# Editing a Minibinder Against YhcF

The target is YhcF, a GntR-family DNA-binding transcriptional regulator from Actinomycetes.

Target sequence: MILSIDLDSEVPIYQQLRDRVVEAIASGELREGSQLPAIRQLGADLGINFHTVNKAYDLLRREGLLRVNRKTGAVIQRDPRSGPPGPGFAPDWEARLGTLLAEAVAHGVPAEEVLERCRGRLAAFAADAEEEPLNRR

Starting binder sequence: SLREELRRRLRRLRRLAERYRREGWIVTPPIAAYFRNGRVIPPYFYARRPNGEEEVVVYSPEEQ

A model of the two together, with the target as the first chain:
């Protein structure tokens, strides 16, 4: 996975890290059972405070995407093939989606442009899946 | 572009990581990072055996 990071962004670094992991799961670069680096190891590798890495991993754990414990470390808990989302996913996600769409409407972005951009983003995740092709035949 | 090059290298390194996994290693996924200020961390992954043996595997064009 590629960790693109902007140390000067108003977006917290832990949010940027969380977002890159979520994107990697969606693209098939991370699968259920994938082992992530230890918090201190990733912090050292990136030159980022390990508390920042810990906060990103804690977000992922609370969202049901990561399992973290002292003995097994950090492991991806689910991917697109792991079955339907948990019961808490849809309400939280739909609320955030609603706010994001409202921003586009408030800026005068046409609905067809919003839909085209969404389609393009989803298509990008499918294109990355070619690196780890799924056997469908 | 830099992103496209990193993706190509990550894709090749993923194949090597899969070979390590088949040989009994516990591996992380390949990771690269780049920062807006231009700093780049080239592709790598960690490999560990259950006995505690550990390697850091870095992308090499000659081994692809």
């Amino acid at each position: 996975m590629i960790l693109s990071i902007d140390l000067d962004s108003e977006v917290p670094i832990y949010q940027q890290l969380r977002d890159r992991v979520v994107e990697a799961i969606a693209s098939g670069e991370l699968r259920e059972g994938s082992q992530l680096p230890a918090i201190r190891q990733l912090g050292a590798d990136l030159g980022i405070n390990f508390h920042t890495v810990n906060k990103a991993y804690d977000l992922l754990r609370r969202e049901g995407l990561l399992r973290v414990n002292r003995k097994t470390g950090a492991v991806i808990q689910r991917d697109p093939r792991s079955g339907p989302p948990g019961p808490g996913f849809a309400p939280d996600w739909e609320a955030r989606l609603g706010t994001l769409l409202a921003e586009a409407v408030a800026h005068g972005v046409p609905a067809e442009e919003v839909l085209e951009r969404c389609r393009g983003r989803l298509a990008a995740f499918a294109a990355d899946a070619e690196e780890e092709p799924l056997n469908r035949r | 572009s830099l992103r496209e090059e990193l993706r190509r290298r990550l894709r090749r390194l993923r194949r090597l990581a899969e070979r390590y996994r088949r040989e009994g290693w516990i591996v992380t996924p390949p990771i690269a990072a780049y920062f807006r200020n231009g700093r780049v961390i080239p592709p790598y992954f960690y490999a560990r055996r259950p006995n505690g043996e550990e390697e850091v595997v870095v992308y090499s064009p000659e081994e692809q």

All structures, and all judgements of whether an edit strengthens, weakens or preserves binding, are computed rather than measured.

## 1. Candidate L10Y + P30I + A33M + Y34R

The binder's helical Leu10 rests against target Met1 and Ile2, and its loop residue Pro30 forms a backbone hydrogen bond with Met1. In the binder's first strand, Ala33 touches target Leu3, while Tyr34 contacts Ile2 and Ser4 and pairs backbones with Leu3 and Ile5.

With these edits introduced, predicted affinity falls sharply. No reliable bound arrangement emerges, and the starting binder remains the working design. Larger side chains may crowd the paired strands, though no edit can be blamed individually.

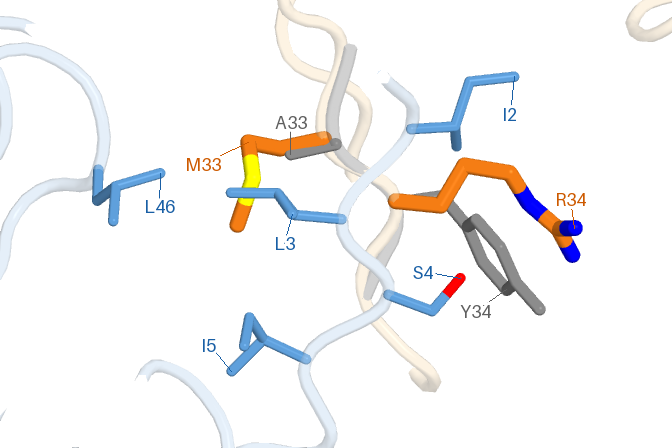
Y34R and A33M near target Ile2, Leu3, Ser4 and Ile5, with old side chains gray, new ones orange and target residues blue. Here and below, any dashes link polar atoms that lie close in one sampled model; the discussion ignores those that don't recur across predictions.

## 2. Candidate L10I + I31V + A33Q + E54V

Alongside Leu10 and Ala33, this candidate alters binder Ile31, which nestles against target Met1, Leu3 and Pro37, and binder Glu54, which hydrogen-bonds to target Gln41.

Under this variant, interaction is predicted to be strongly disfavoured. The binder's placement becomes uncertain, and the edits are dropped. Reduced hydrophobic contact and a lost polar partner are both possible causes.

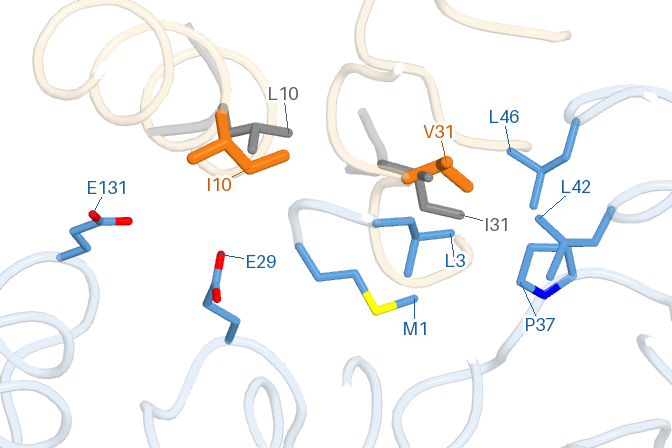
I31V and L10I, overlaid on the earlier pose, near target Met1, Leu3 and Pro37.

## 3. Candidate R7E + F35L + R39E + I41V

Binder Arg7 grazes target Ile2 and Glu131. On the binder's strands, Phe35 lies against target Ile5, Leu7 and Leu46, Arg39 hydrogen-bonds to the Leu46 backbone, and Ile41 meets its side chain.

With these edits in place, modelled binding falls steeply. No convincing complex forms, so none is kept. Smaller side chains may leave target Leu46 poorly covered, and added negative charge may suit this acidic target badly.

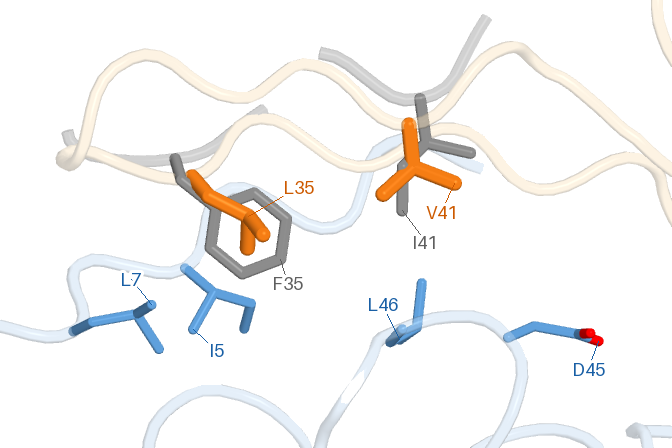
F35L and I41V near target Ile5, Leu7, Asp45 and Leu46.

## 4. Candidate P30I + R36N

Binder Pro30 bonds to target Met1 through its backbone. Loop residue Arg36 does likewise with target Ile5 and forms a salt bridge with Asp6.

With P30I + R36N introduced, predicted affinity holds steady, and the working design stands. The backbone bonds survive, and Asn36 hydrogen-bonds to target Asp6, Asp8 and the Leu7 backbone, perhaps compensating for the salt bridge. Elsewhere, binder Phe35 trades target Leu46 for Ile48, Ile31 loses target Leu3, and Arg14 loses its salt bridge to target Glu132.

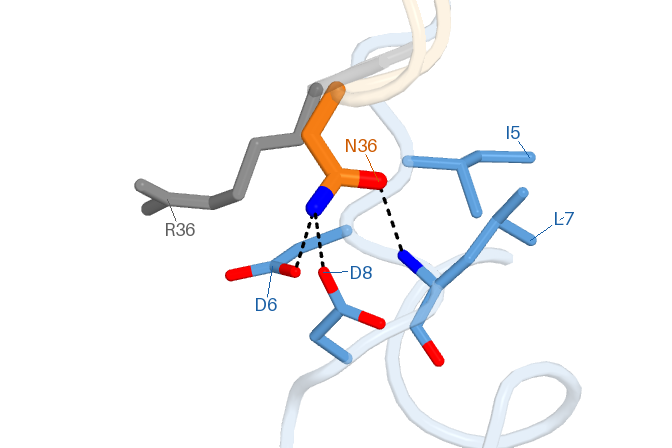
R36N beside target Ile5, Asp6, Leu7 and Asp8.

## 5. Candidate R3I + I26T

Both binder residues are peripheral: helical Arg3 brushes target Ile2 and Ser4, and loop residue Ile26 brushes Gln35.

Under R3I + I26T, interaction is predicted to be favoured, and this becomes the working design. The new side chains still make only glancing contact, although binder Glu55 gains a hydrogen bond to target Gln41. The contacts at the edited sites do not explain the gain.

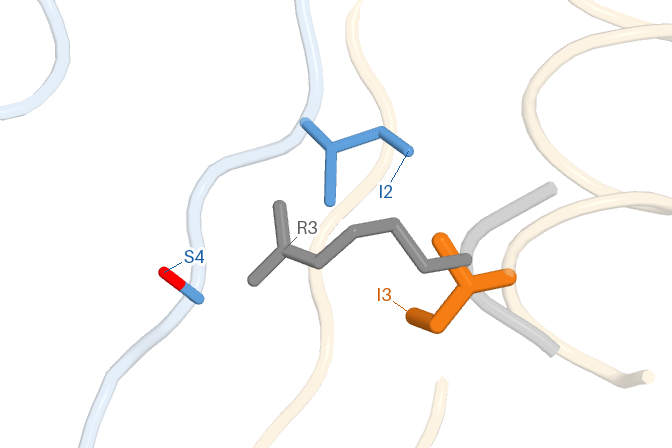
R3I near target Ile2 and Ser4.

## 6. Candidate L10F + P30S + I31E + Y46R

Binder Leu10 now touches target Ile2, Pro30 bonds to Met1, and Ile31 sits among Met1, Leu3 and Pro37. Tyr46, in the binder's third strand, lies against target Gln41 and Asp45 and hydrogen-bonds to the latter.

With these edits in place, expected binding drops heavily. The complex is no longer well defined, and the candidate is discarded. Burying glutamate among nonpolar residues is a plausible cost, though it is not tested separately.

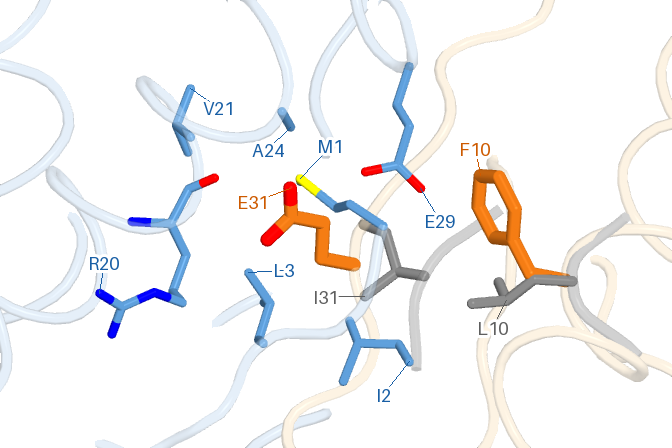
I31E and L10F, overlaid on the earlier pose, near target Met1, Ile2 and Leu3.

## 7. Candidate R36I + Y46R

Binder Arg36 pairs with target Asp6 and bonds to the Ile5 backbone, while Tyr46 covers target Gln41 and Asp45.

With R36I + Y46R introduced, computed affinity falls sharply. No dependable docking is found, and neither edit is kept. Isoleucine cannot offer Asp6 the polar partner that arginine or asparagine does, and a flexible arginine may be a poor substitute for the ring of Tyr46.

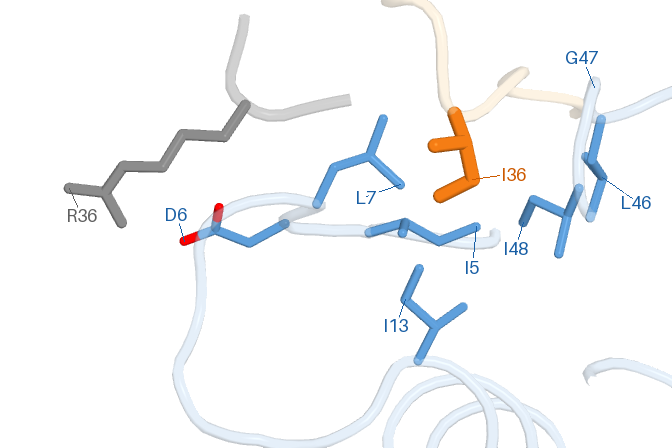
R36I, overlaid on the earlier pose, near target Ile5, Asp6 and Leu7.

## 8. Candidate A32L + Y46E

Binder Ala32, in the first strand, forms backbone hydrogen bonds with target Met1 and Leu3. Tyr46 hydrogen-bonds to target Asp45.

Under A32L + Y46E, interaction is predicted to be heavily disfavoured. The binding mode is unresolved, and the working design stays. Leucine may crowd the strand pairing, glutamate may repel Asp45, or both.

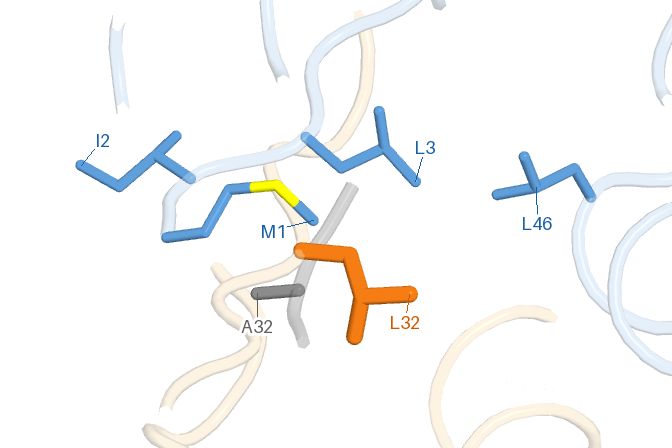
A32L near target Met1, Ile2, Leu3 and Leu46.

## 9. Candidate A32Y + R39E + Y46N + E55Y

All four binder residues make hydrogen bonds: Ala32 to the backbone of target Met1 and Leu3, Arg39 to that of Leu46, Tyr46 to Asp45, and Glu55 to Gln41.

With these edits in place, predicted binding falls far. The model settles on no clear complex, and the set is dropped. As in candidate 8, enlarging Ala32 coincides with removing Tyr46, so their effects remain entangled.

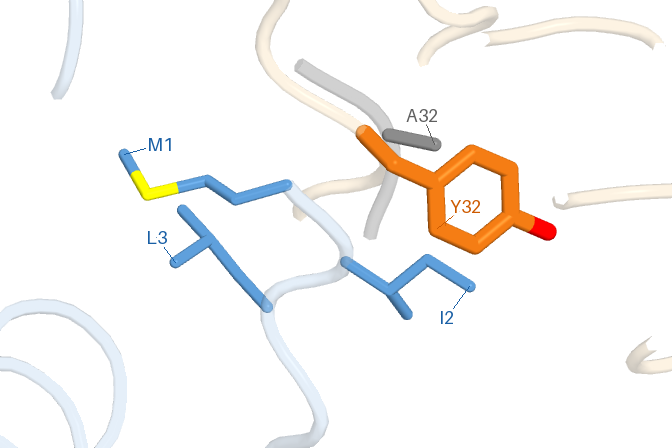
A32Y, overlaid on the earlier pose, near target Met1, Ile2 and Leu3.

## 10. Candidate Y34I

In the working design, binder Tyr34 engages target Leu3 and Ile5 through backbone hydrogen bonds.

With Y34I introduced, modelled affinity is essentially unchanged, and the edit is not adopted. Ile34 preserves those bonds and adds contact with target Ile2, while binder Glu55 loses its bond to Gln41. The aromatic ring appears dispensable when another strand-favouring, hydrophobic residue replaces it.

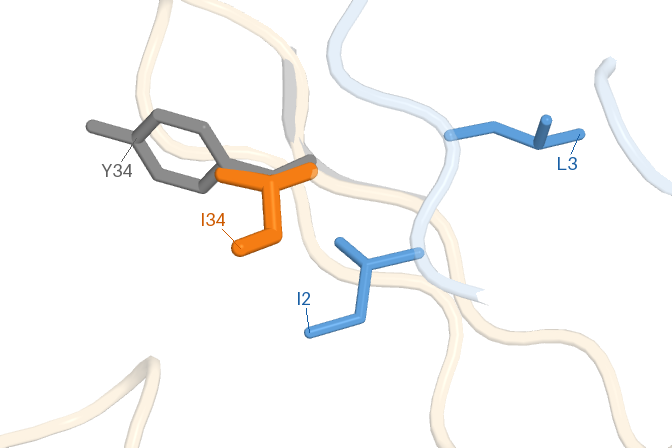
Y34I beside target Ile2 and Leu3.

## 11. Candidate R36K

Binder Arg36 supplies a positive charge to target Asp6 and a backbone bond to Ile5.

Under R36K, interaction is predicted to be largely unaffected, so arginine stays. Lys36 reproduces these contacts, although the bond from binder Glu55 to target Gln41 disappears. Together with the asparagine variant, this suggests that Asp6 accepts various hydrogen-bond donors.

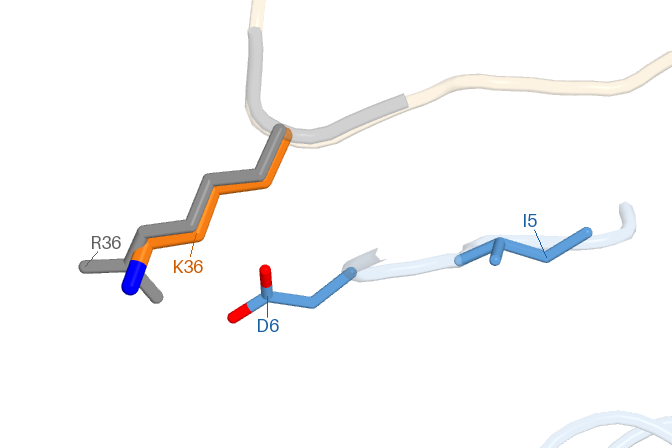
R36K beside target Ile5 and Asp6.

## 12. Candidate A33L + Y34E

Binder Ala33 touches target Leu3, and neighbouring Tyr34 pairs backbones with Leu3 and Ile5.

With A33L + Y34E in place, computed binding weakens greatly. The binder has no trustworthy position, and the pair is discarded. Like methionine and glutamine earlier, leucine may be too large for position 33, but glutamate could also destabilise the strand beside target Ile2.

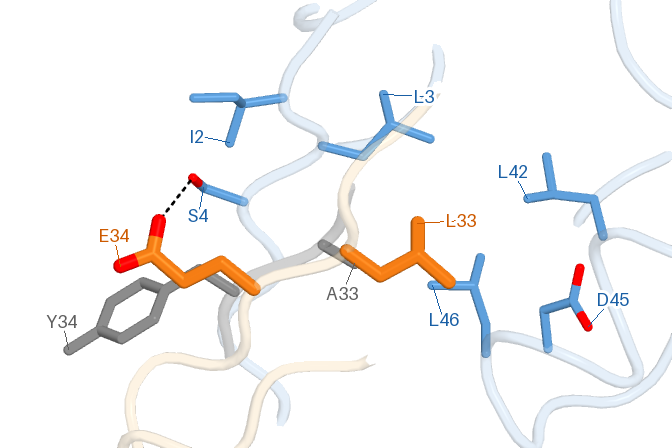
Y34E and A33L near target Ile2, Leu3, Ser4 and Leu46.

## 13. Candidate P29A

Binder Pro29, in the loop before the first strand, leans against target Leu30.

With P29A introduced, predicted affinity rises, and the edit joins the working design. Ala29 gives up the Leu30 contact and forms a backbone hydrogen bond with target Gln35. Proline lacks an amide hydrogen and restricts the backbone, so replacing it probably frees the loop to make this bond.

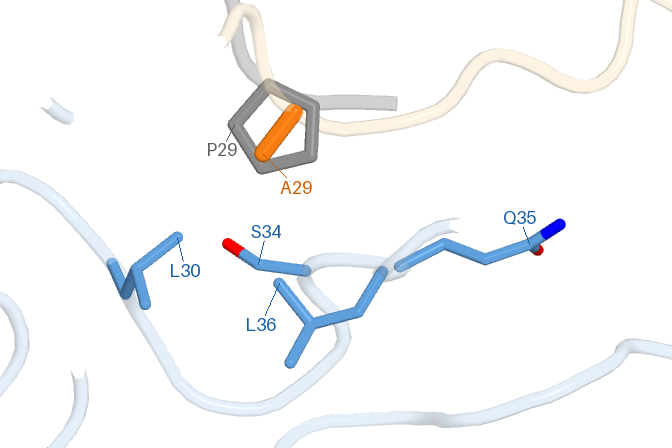
P29A near target Leu30, Ser34, Gln35 and Leu36.

## 14. Candidate A32N + F35A + R39Q + Y44M

Binder Ala32 pairs with target Met1 and Leu3, Phe35 covers Ile5, Leu7 and Leu46, and Arg39 bonds to the Leu46 backbone. Tyr44, in the binder's third strand, rests on target Asp45 and hydrogen-bonds to it.

Under this variant, interaction is expected to be strongly disfavoured. No credible bound structure results, and the edits are dropped. Removing the Phe35 ring probably leaves a hydrophobic gap, though the other edits may contribute.

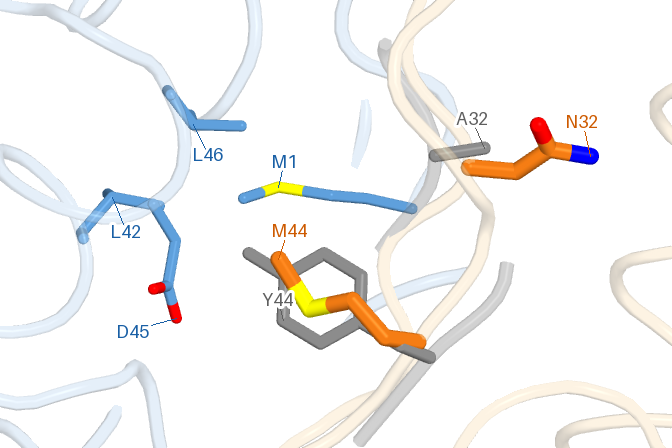
A32N and Y44M near target Met1, Leu42, Asp45 and Leu46.

## 15. Candidate V27A + Y34A + R39N + Y44D

Binder Val27 skims target Gln35, and Tyr34 pairs with Leu3 and Ile5. Arg39 and Tyr44 hydrogen-bond to target Leu46 and Asp45, respectively.

With these edits in place, predicted binding falls steeply, and the working design stands. Ala27 still skims Gln35, Ala34 keeps the backbone pairing, and binder Glu54 gains a bond to target Gln41. However, Asn39 makes no lasting contact, Phe35 loses target Leu46, and Asp44 sits close to target Asp45. Charge repulsion and a loosened hold on Leu46 are likely contributors.

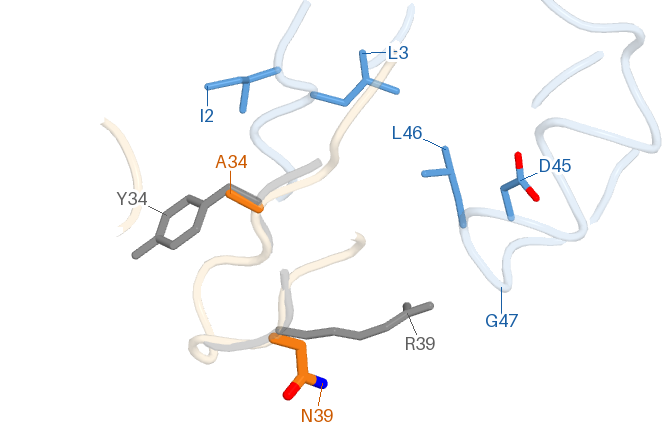
Y34A and R39N near target Ile2, Leu3, Asp45 and Leu46.

## 16. Candidate I3R

Binder Ile3 only grazes target Ile2, and this edit restores the original arginine.

With I3R introduced, computed affinity holds steady, so isoleucine stays. Arg3 makes similarly faint contact. This hints that I26T mattered more in candidate 5, although the binder has since acquired P29A.

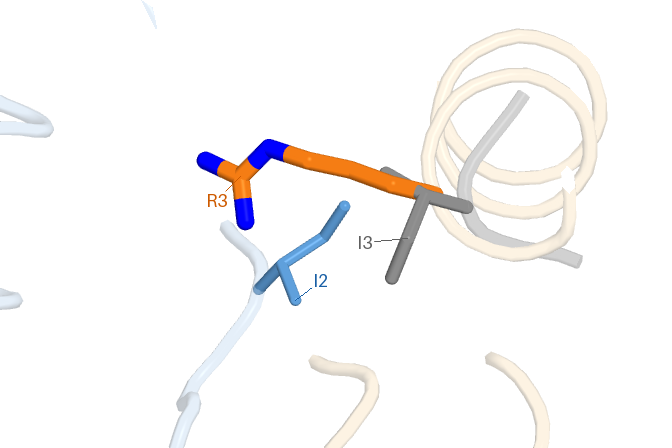
I3R near target Ile2.

## 17. Candidate I3R + Y34I + V56K + E63N

Binder Ile3 brushes target Ile2, and Tyr34 pairs with Leu3 and Ile5. Neither Val56, in the binder's fourth strand, nor Glu63, in its tail, contacts the target consistently.

Under this variant, interaction is predicted to be favoured, and all four edits are kept. Arg3 and Ile34 both settle against target Ile2, and Arg3 hydrogen-bonds to Ser4. Lys56 forms a salt bridge with target Asp45, binder Glu54 bonds to Gln41, and Asn63 makes no lasting contact. Because I3R and Y34I were each neutral alone, the salt bridge is an attractive explanation, but V56K is never isolated.

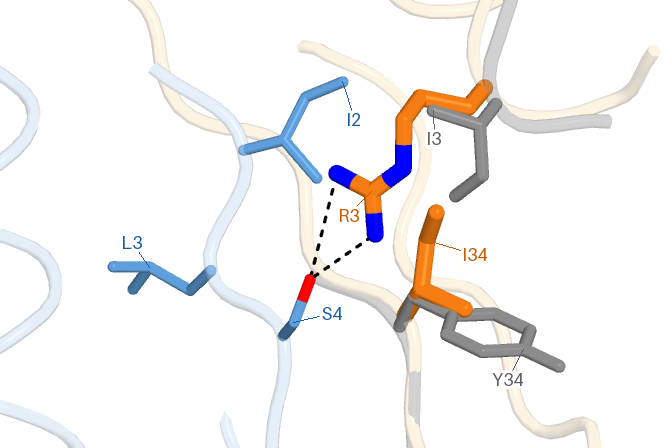
Y34I and I3R beside target Ile2, Leu3 and Ser4.

## What the target wants from a binder

Candidate 17 is the best design overall, with a confidently modelled interface and far better predicted binding than the start. Its net edits are I26T + P29A + Y34I + V56K + E63N.

Final binder sequence: SLREELRRRLRRLRRLAERYRREGWTVTAPIAAIFRNGRVIPPYFYARRPNGEEEKVVYSPENQ

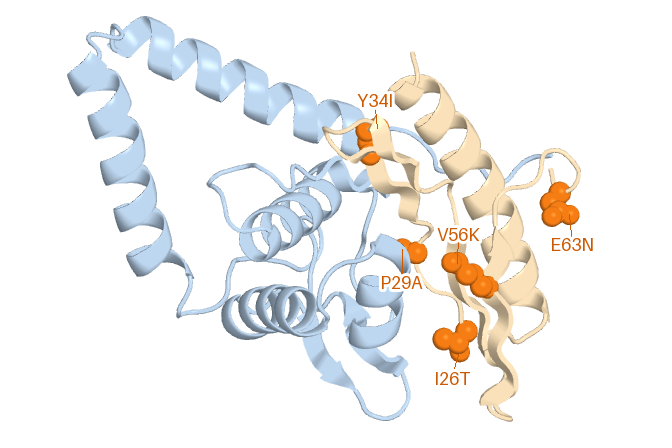
The final complex, with the target pale blue, the binder pale orange and side chains that differ from the start as orange spheres.

The predictions favour a binder whose residues 30 to 36 pair backbones with the target's N-terminal strand, from Met1 to Ile5. Binder position 34 accepts tyrosine or isoleucine, and alanine at 29 lets the preceding loop bond to target Gln35. Hydrophobic side chains surround this pairing: binder Leu6 and Leu10 meet target Ile2, Ile31 meets Met1, Leu3 and Pro37, and Phe35 and Ile41 cover Leu46.

The target's acidic residues appear to want hydrogen-bond donors or positive charge. Arginine, lysine or asparagine at binder position 36 serves target Asp6, while Tyr44, Tyr46 and Lys56 surround target Asp45. Binder Arg39 adds a bond to the target's Leu46 backbone.

The predictions discourage enlarging binder Ala32 or Ala33, shrinking Phe35, replacing Arg39, Tyr44 or Tyr46, burying charge at position 31, and placing acids near target Asp45. These cautions all come from combined edits, so each is an inference about an individual position.